# Reading a minibinder's interface, change by change

The binder covers a largely helical surface where aromatic and aliphatic side chains lie among charged groups and exposed loop backbone. This surface belongs to ABC-three component system middle component 2, from Bacillales.

Target sequence: MKNMKNIKLFNNPVEIGVRLLIILVHSKKSLDLQEIIYYDYLTTYFGDVDSEFSSLHPSNPLHSIEYIVRRRIIKEGLNIMSKKGLIDTEYSEEGIRYKASEEAEAFLSYFESNYYKQITYYANLVSERFNSLSFPELSNYFKEHIGHWKGEFEKEVLFRGGKNE

Starting 74-residue minibinder: MEEELTLKEIIERLFEFLMDRNAPAFSFRDFRRLKKKAEKFSSKDKKGKKVIKIFVSLVEDYFAYLKDQFSEAR

In silico complex, binder last:
């Protein structure tokens, strides 16, 4: 492969899949796709939840556009991890949910980098603060934070009427 | 690269490349060298061998994705 030496694509489906696995292991529950999207956002941008924390990724003024693209890539990441046997898909009358497989902890037990610990740190913070919320509560929190952070985007203005106020 | 890396050191380099935005990139050729070292690693740890195989496969998927992006997105 020519000219691959110095190229690194961020937010590719493989990177996201591994991050989602870490999130699912630490949430210790099954999540549907929308909950996963919310947890991934909160894990990567935790400084937007509590300004005393740095975020895993730098703030992006185009969060809403990135969020739309992120949904498709998240689905790809989940599929990759499912094919590797690391994420289980659960089917019910109420829809599709995802959880870490029995092999996930063994797979992750071999990681010791500072960056892995940083992801784990934020995934645990998100679980601690948000695991007790019902989906409507989590959704309302997100609408409130989107309006708070996304005032410069017209999509965020469209969500003003949906806030719990 | 050191003459002898532990299994965990090989996994950590692959993880940092894939996940850590501040870690230096390495070439596909460098990845293949790490893959060969991982495949030759003699261990009674069957779970560790499985984890290596899975993670090597993940990095292979990344390079395939990268190749497709350059072929399509010019």

All structures here are computed, so every binding effect is a prediction rather than a measurement. Residues are the binder's unless marked as the target's. Each mutant builds on the current lead, initially the starting design.

## E to F at position 12, D to E at 20, F to V at 63

Problem: E12 hydrogen-bonds to the backbone of target E112 and S113, D20 contacts target K8 and Y115, and F63 has no lasting partner. True or false: these changes would boost affinity.

Solution: False; predicted affinity falls sharply. F12 only grazes target S113, E20 and V63 make no stable contact, and the binder shifts. Phenylalanine's inability to keep those hydrogen bonds probably contributes.

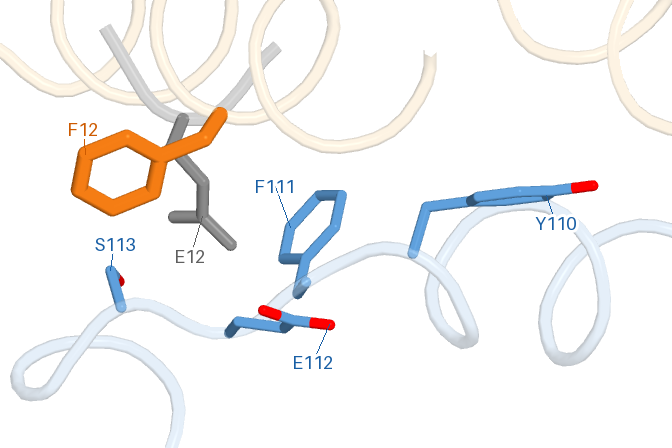
E to F at position 12, old side chain gray and new orange, with target Y110, F111, E112 and S113 in blue. Dashes in these pictures mark polar contacts in a single prediction; the text counts only contacts that most of the models share.

## E to D at position 12, A to R at 25

Problem: E12 holds the target's loop backbone, while A25 rests against target N6 and K8. Do these changes strengthen the binder's hold?

Solution: No, modelled binding stays roughly where it was, and neither is kept. D12 preserves the hydrogen bonds. R25 bonds to target N6's backbone, perhaps offsetting lost contacts with target K8.

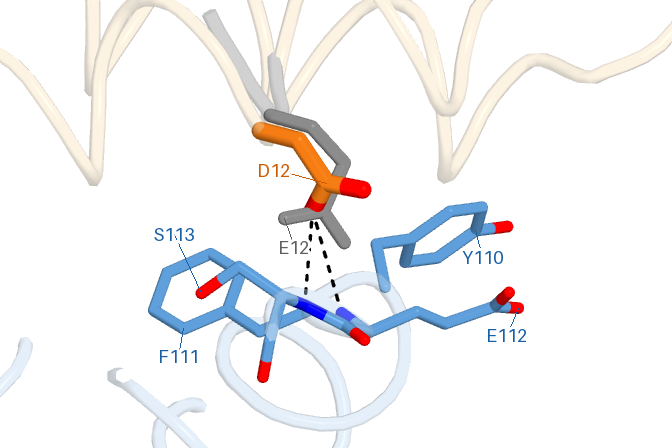
E to D at position 12, beside target E112 and S113.

## E to V at position 12, M to H at 19, S to D at 27

Problem: E12 bonds to target backbone, M19 nestles among target E15, V18, R19 and Y115, and S27 brushes target K5. Which way, if any, does binding move?

Solution: Steeply downward, in the prediction. The binder cannot be placed reliably, so contacts offer no explanation.

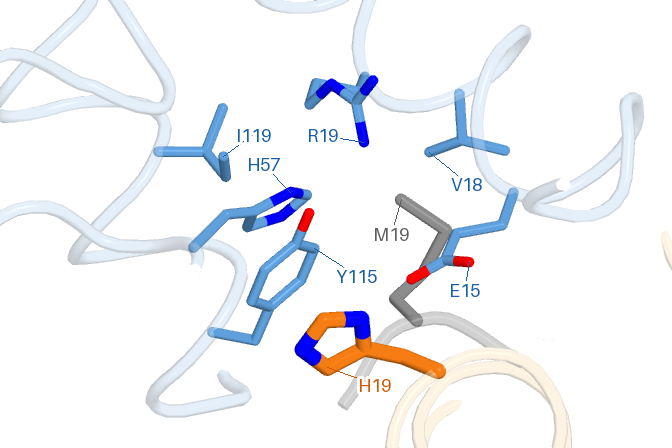
M to H at position 19, with target E15, V18, R19 and Y115.

## F to R at position 26, S to D at 27

Problem: Both loop residues only skim target K5. Is this mutant affinity-enhancing, affinity-reducing or affinity-neutral?

Solution: Affinity-reducing, as modelled. Neither replacement holds the target, and F17 loses target K8, suggesting a disturbance beyond the loop.

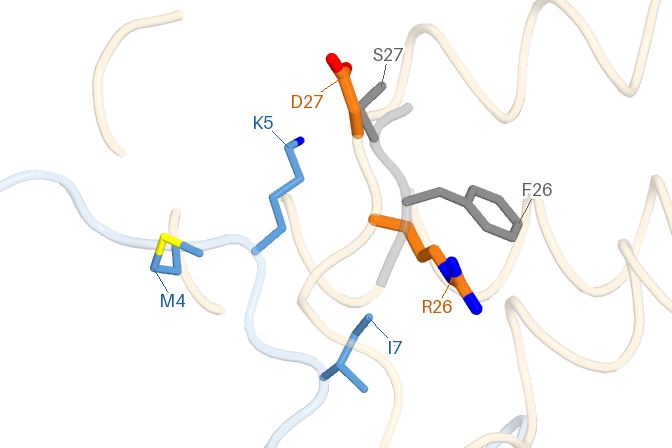
F to R at position 26 and S to D at 27, with target M4, K5 and I7.

## E to D at position 12, A to S at 25

Problem: E12, in the first helix, bonds to target E112 and S113; A25 meets target N6 and K8. True or false: this pair would raise affinity.

Solution: True, predicted affinity goes up, and this becomes the current lead. D12 keeps the backbone bonds, while S25 makes only glancing contact. The earlier D12 mutant differs only in having R25, so serine appears preferable there, though the contacts do not show why.

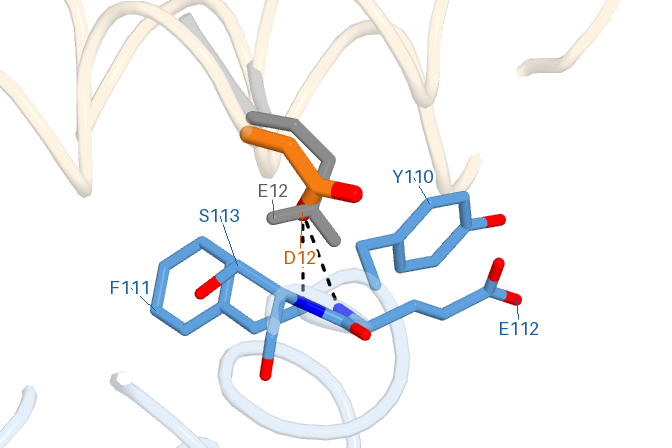
E to D at position 12, near target F111, E112 and S113.

## K to N at position 8, R to L at 21, S to A at 57

Problem: K8 forms a salt bridge with target E112, R21 contacts target F10 and H57, and S57 hydrogen-bonds to target K84. Does this mutant hold on more tightly?

Solution: No, computed binding gets much weaker. N8 hydrogen-bonds to target Y110 and E112, but L21 and A57 scarcely reach the target. Their lost polar contacts may outweigh that gain.

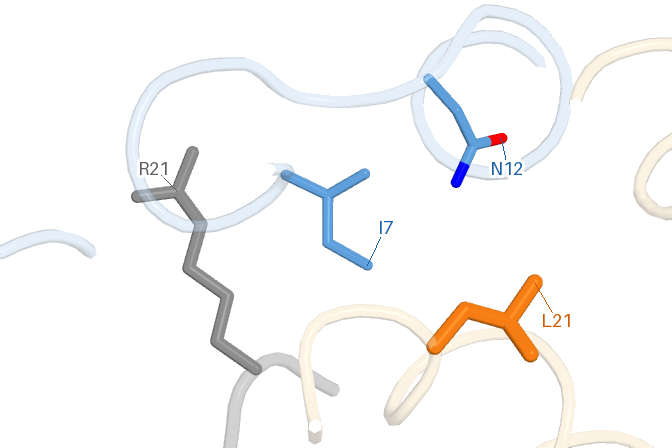
R to L at position 21, with target I7 and N12 and the old binder overlaid on the new pose.

## D to G at position 20, R to E at 21

Problem: In the loop, D20 contacts target K8 and Y115, and R21 hydrogen-bonds to target H57. In which direction, if either, does binding go?

Solution: Downward: predicted binding deteriorates greatly. Both positions disengage, plausibly because glycine loosens the loop and glutamate cannot replace arginine's reach or donor groups.

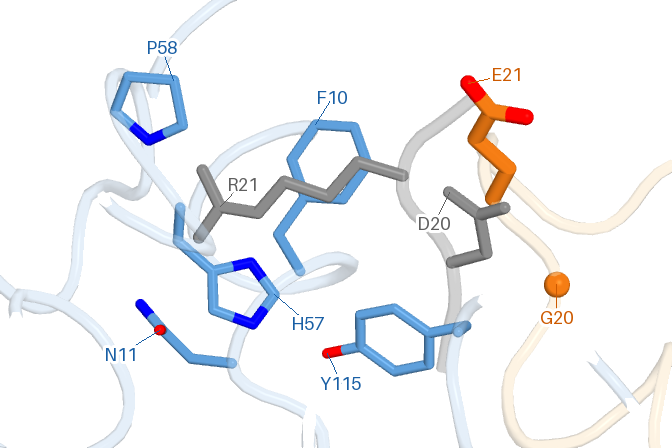
D to G at position 20 and R to E at 21, with target F10, H57 and Y115.

## G to F at position 48, F to V at 70

Problem: In the third helix, G48's backbone bonds to target Y110 and F70 leans on target I7. Do the changes enhance affinity, reduce it or neither?

Solution: They are about neutral in the model, so the lead stands. F48 lies against target Y110 and V70 against target M4. New packing may balance the lost hydrogen bonds to that tyrosine.

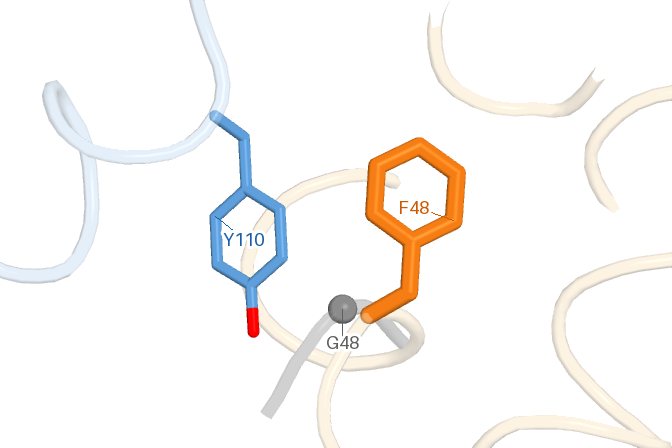
G to F at position 48, beside target Y110.

## D to E at position 61, Y to V at 62

Problem: D61 pairs with target K84; Y62 bonds to target L9's backbone and touches target N12 and V14. True or false: these changes would improve affinity.

Solution: False; computed affinity drops steeply. E61 retains the salt bridge, but V62 keeps only target V14, making the missing tyrosine the likelier cause.

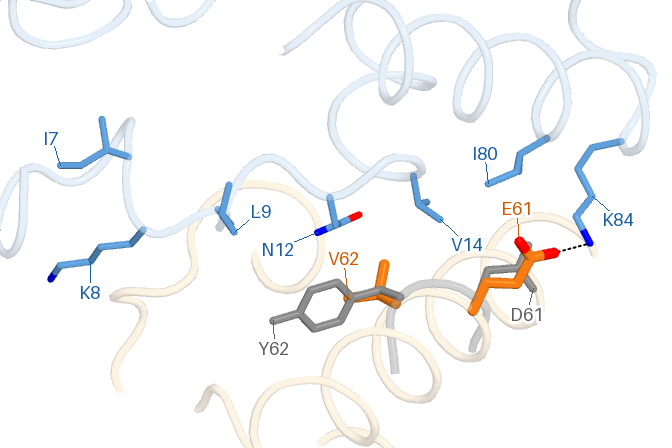
D to E at position 61 and Y to V at 62, with target L9, N12, V14 and K84.

## F to I at position 15, L to W at 58

Problem: F15 sits among target V18, I22, F111, Y115, Y116 and I119; L58 meets target V14, M81 and K84. Do these changes strengthen binding?

Solution: No, predicted binding is far weaker. I15 reaches only target Y110 and F111, W58 adds target I80 and F107, and the binder moves. An underfilled pocket and tryptophan's bulk could both be responsible.

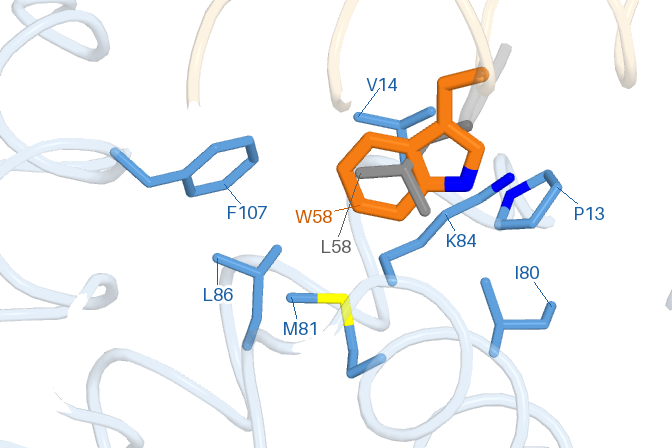
L to W at position 58, among target V14, I80, M81, K84 and F107.

## S to I at position 57, D to P at 61, F to I at 70

Problem: S57 and D61 make polar contacts with target K84, and F70 touches target I7. Does binding move up, down or neither?

Solution: Down, as computed. I57 meets target K84, L86 and F107, P61 meets target I80, and I70 lets go. The target lysine loses polar partners, and proline may strain the helix.

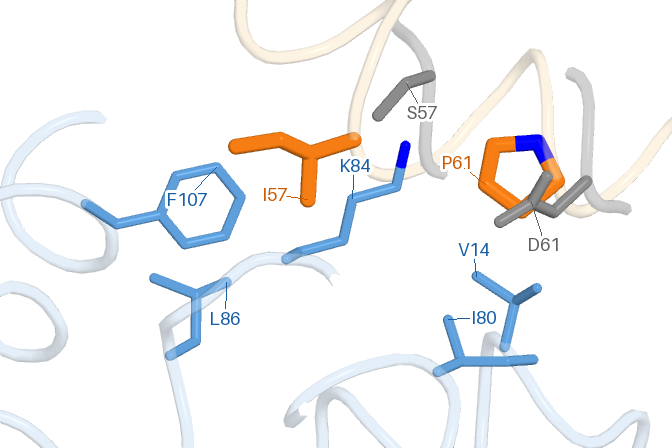
S to I at position 57 and D to P at 61, with target I80, K84, L86 and F107.

## R to Q at position 21, A to V at 23, G to W at 48

Problem: R21 contacts target F10 and H57; the A23 and G48 backbones bond to target K8 and Y110, respectively. How would you categorise the effect on affinity?

Solution: Strongly affinity-reducing, by prediction. Q21 merely brushes target L9, V23 disengages, and W48 rests on target Y110. Lost loop anchoring is a plausible cause.

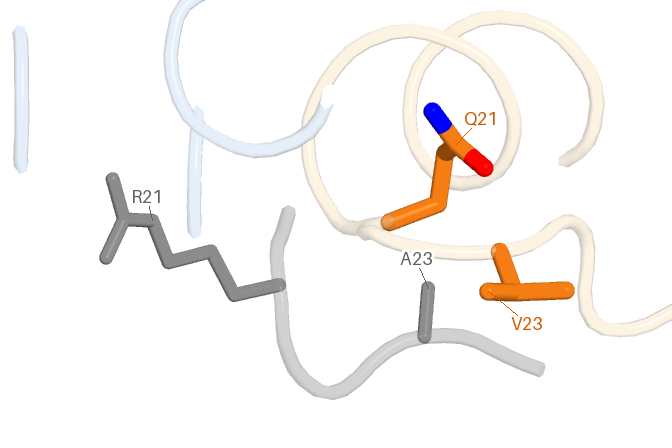
R to Q at position 21 and A to V at 23, with the old binder superimposed on the new pose.

## R to L at position 21, K to W at 47, V to M at 51

Problem: R21 bonds to target H57, K47 touches target Y110, and V51 covers target F107 and Y110. True or false: this trio would boost affinity.

Solution: False; modelled affinity plunges. L21 moves to target Y115, W47 moves to target E103 and A106, and M51 keeps valine's partners. Suspicion again falls on losing arginine.

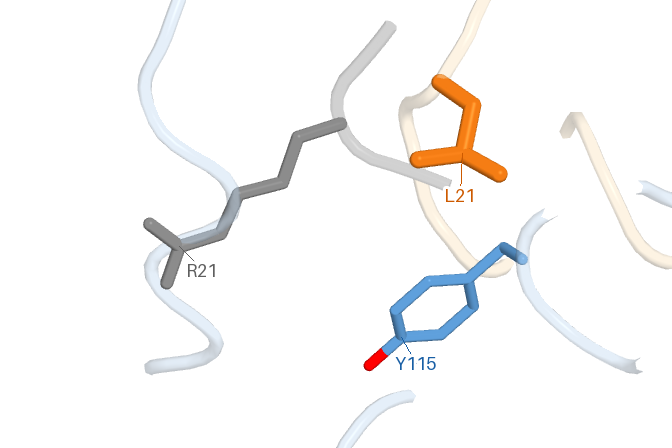
R to L at position 21, with target Y115 and the old binder overlaid on the new pose.

## D to E at position 12, R to E at 21, V to A at 51

Problem: D12 holds target backbone, R21 meets target F10 and H57, and V51 meets target F107 and Y110. Do these changes tighten the hold?

Solution: No, predicted binding weakens greatly. E12 keeps the backbone bonds, but E21 loses target H57 and A51 loses target F107. Either loss could matter.

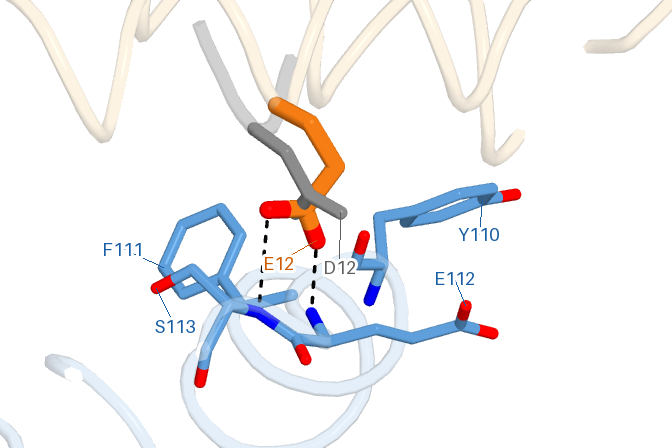
D to E at position 12, beside target F111, E112 and S113.

## K to Q at position 8, G to D at 48, F to I at 55

Problem: K8 pairs with target E112, G48 bonds to target Y110, and F55 presses against target F107 and F111. Which way, if any, does binding move?

Solution: Upward: predicted binding improves, making this the current lead. Q8 hydrogen-bonds to target Y110's backbone, D48 adds a side-chain bond to that tyrosine as D45 loses its own, and I55 retains both aromatic partners. The new bonds may help, though no change is tested alone.

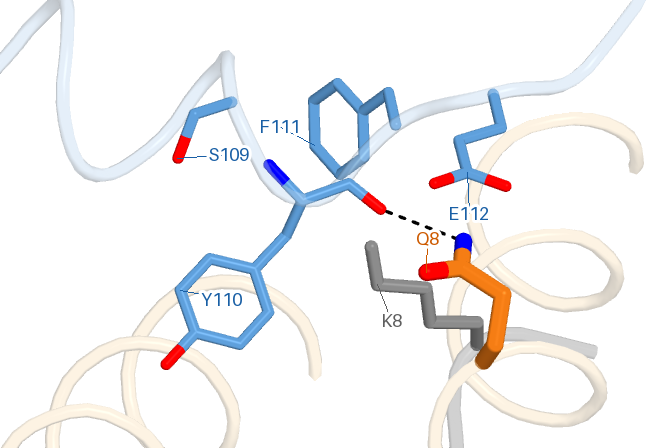
K to Q at position 8, with target Y110 and E112.

## L to V at position 18, D to G at 20

Problem: L18 touches target V14, and D20 touches target Y115. Is this pair affinity-enhancing, affinity-reducing or affinity-neutral?

Solution: Affinity-reducing, as computed. V18 contacts target V14 and E15, but G20 only grazes target K8, and F15 loses target Y115. A looser loop or valine's poorer fit in helices may be responsible.

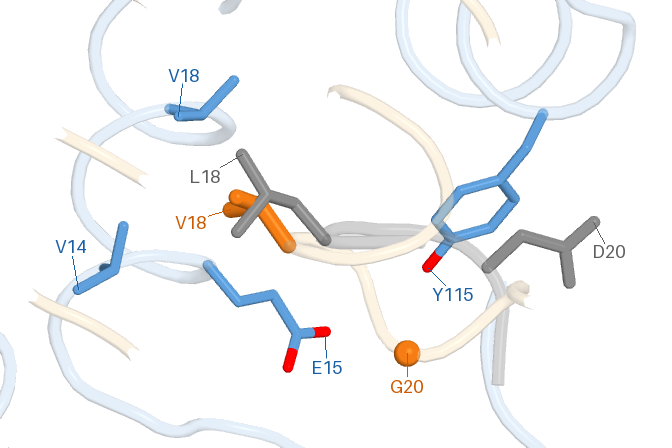
L to V at position 18 and D to G at 20, with target V14, E15 and Y115.

## What this target wants

The best design carries Q8, D12, S25, D48 and I55, and is predicted to bind far better than the starting one.

Final sequence: MEEELTLQEIIDRLFEFLMDRNAPSFSFRDFRRLKKKAEKFSSKDKKDKKVIKIIVSLVEDYFAYLKDQFSEAR

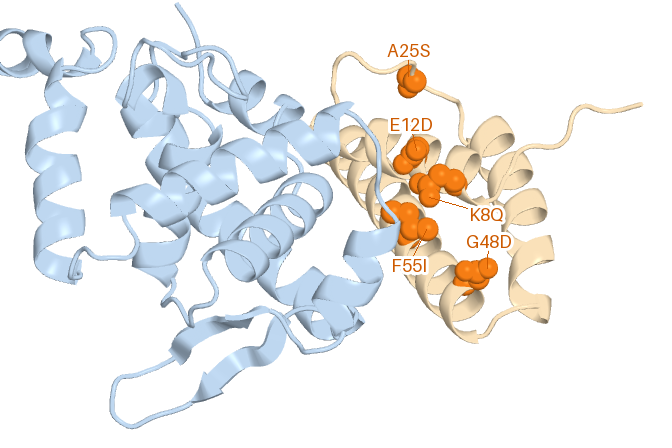
The final complex, target pale blue and binder pale orange, with changed side chains as orange spheres.

The predictions favor a hydrophobic centre: aromatic F15 against target F111, Y115 and Y116, M19 against target V18, and aliphatic I11, V51, I54, I55 and L58 across target V14, F107, Y110 and F111.

Around it, they favor an acidic side chain at position 12 for the target's loop backbone, hydrogen-bonding groups at 8 and 48 for target Y110, and serine at 57 with an acid at 61 for target K84.

They also favor keeping D20, R21 and Y62. Every mutant lacking R21 fares far worse, although each carries other changes. With the same caution, the predictions argue against hydrophobic residues at 12, glycine at 20, aspartate at 27, proline at 61, and shrinking position 15 while enlarging 58.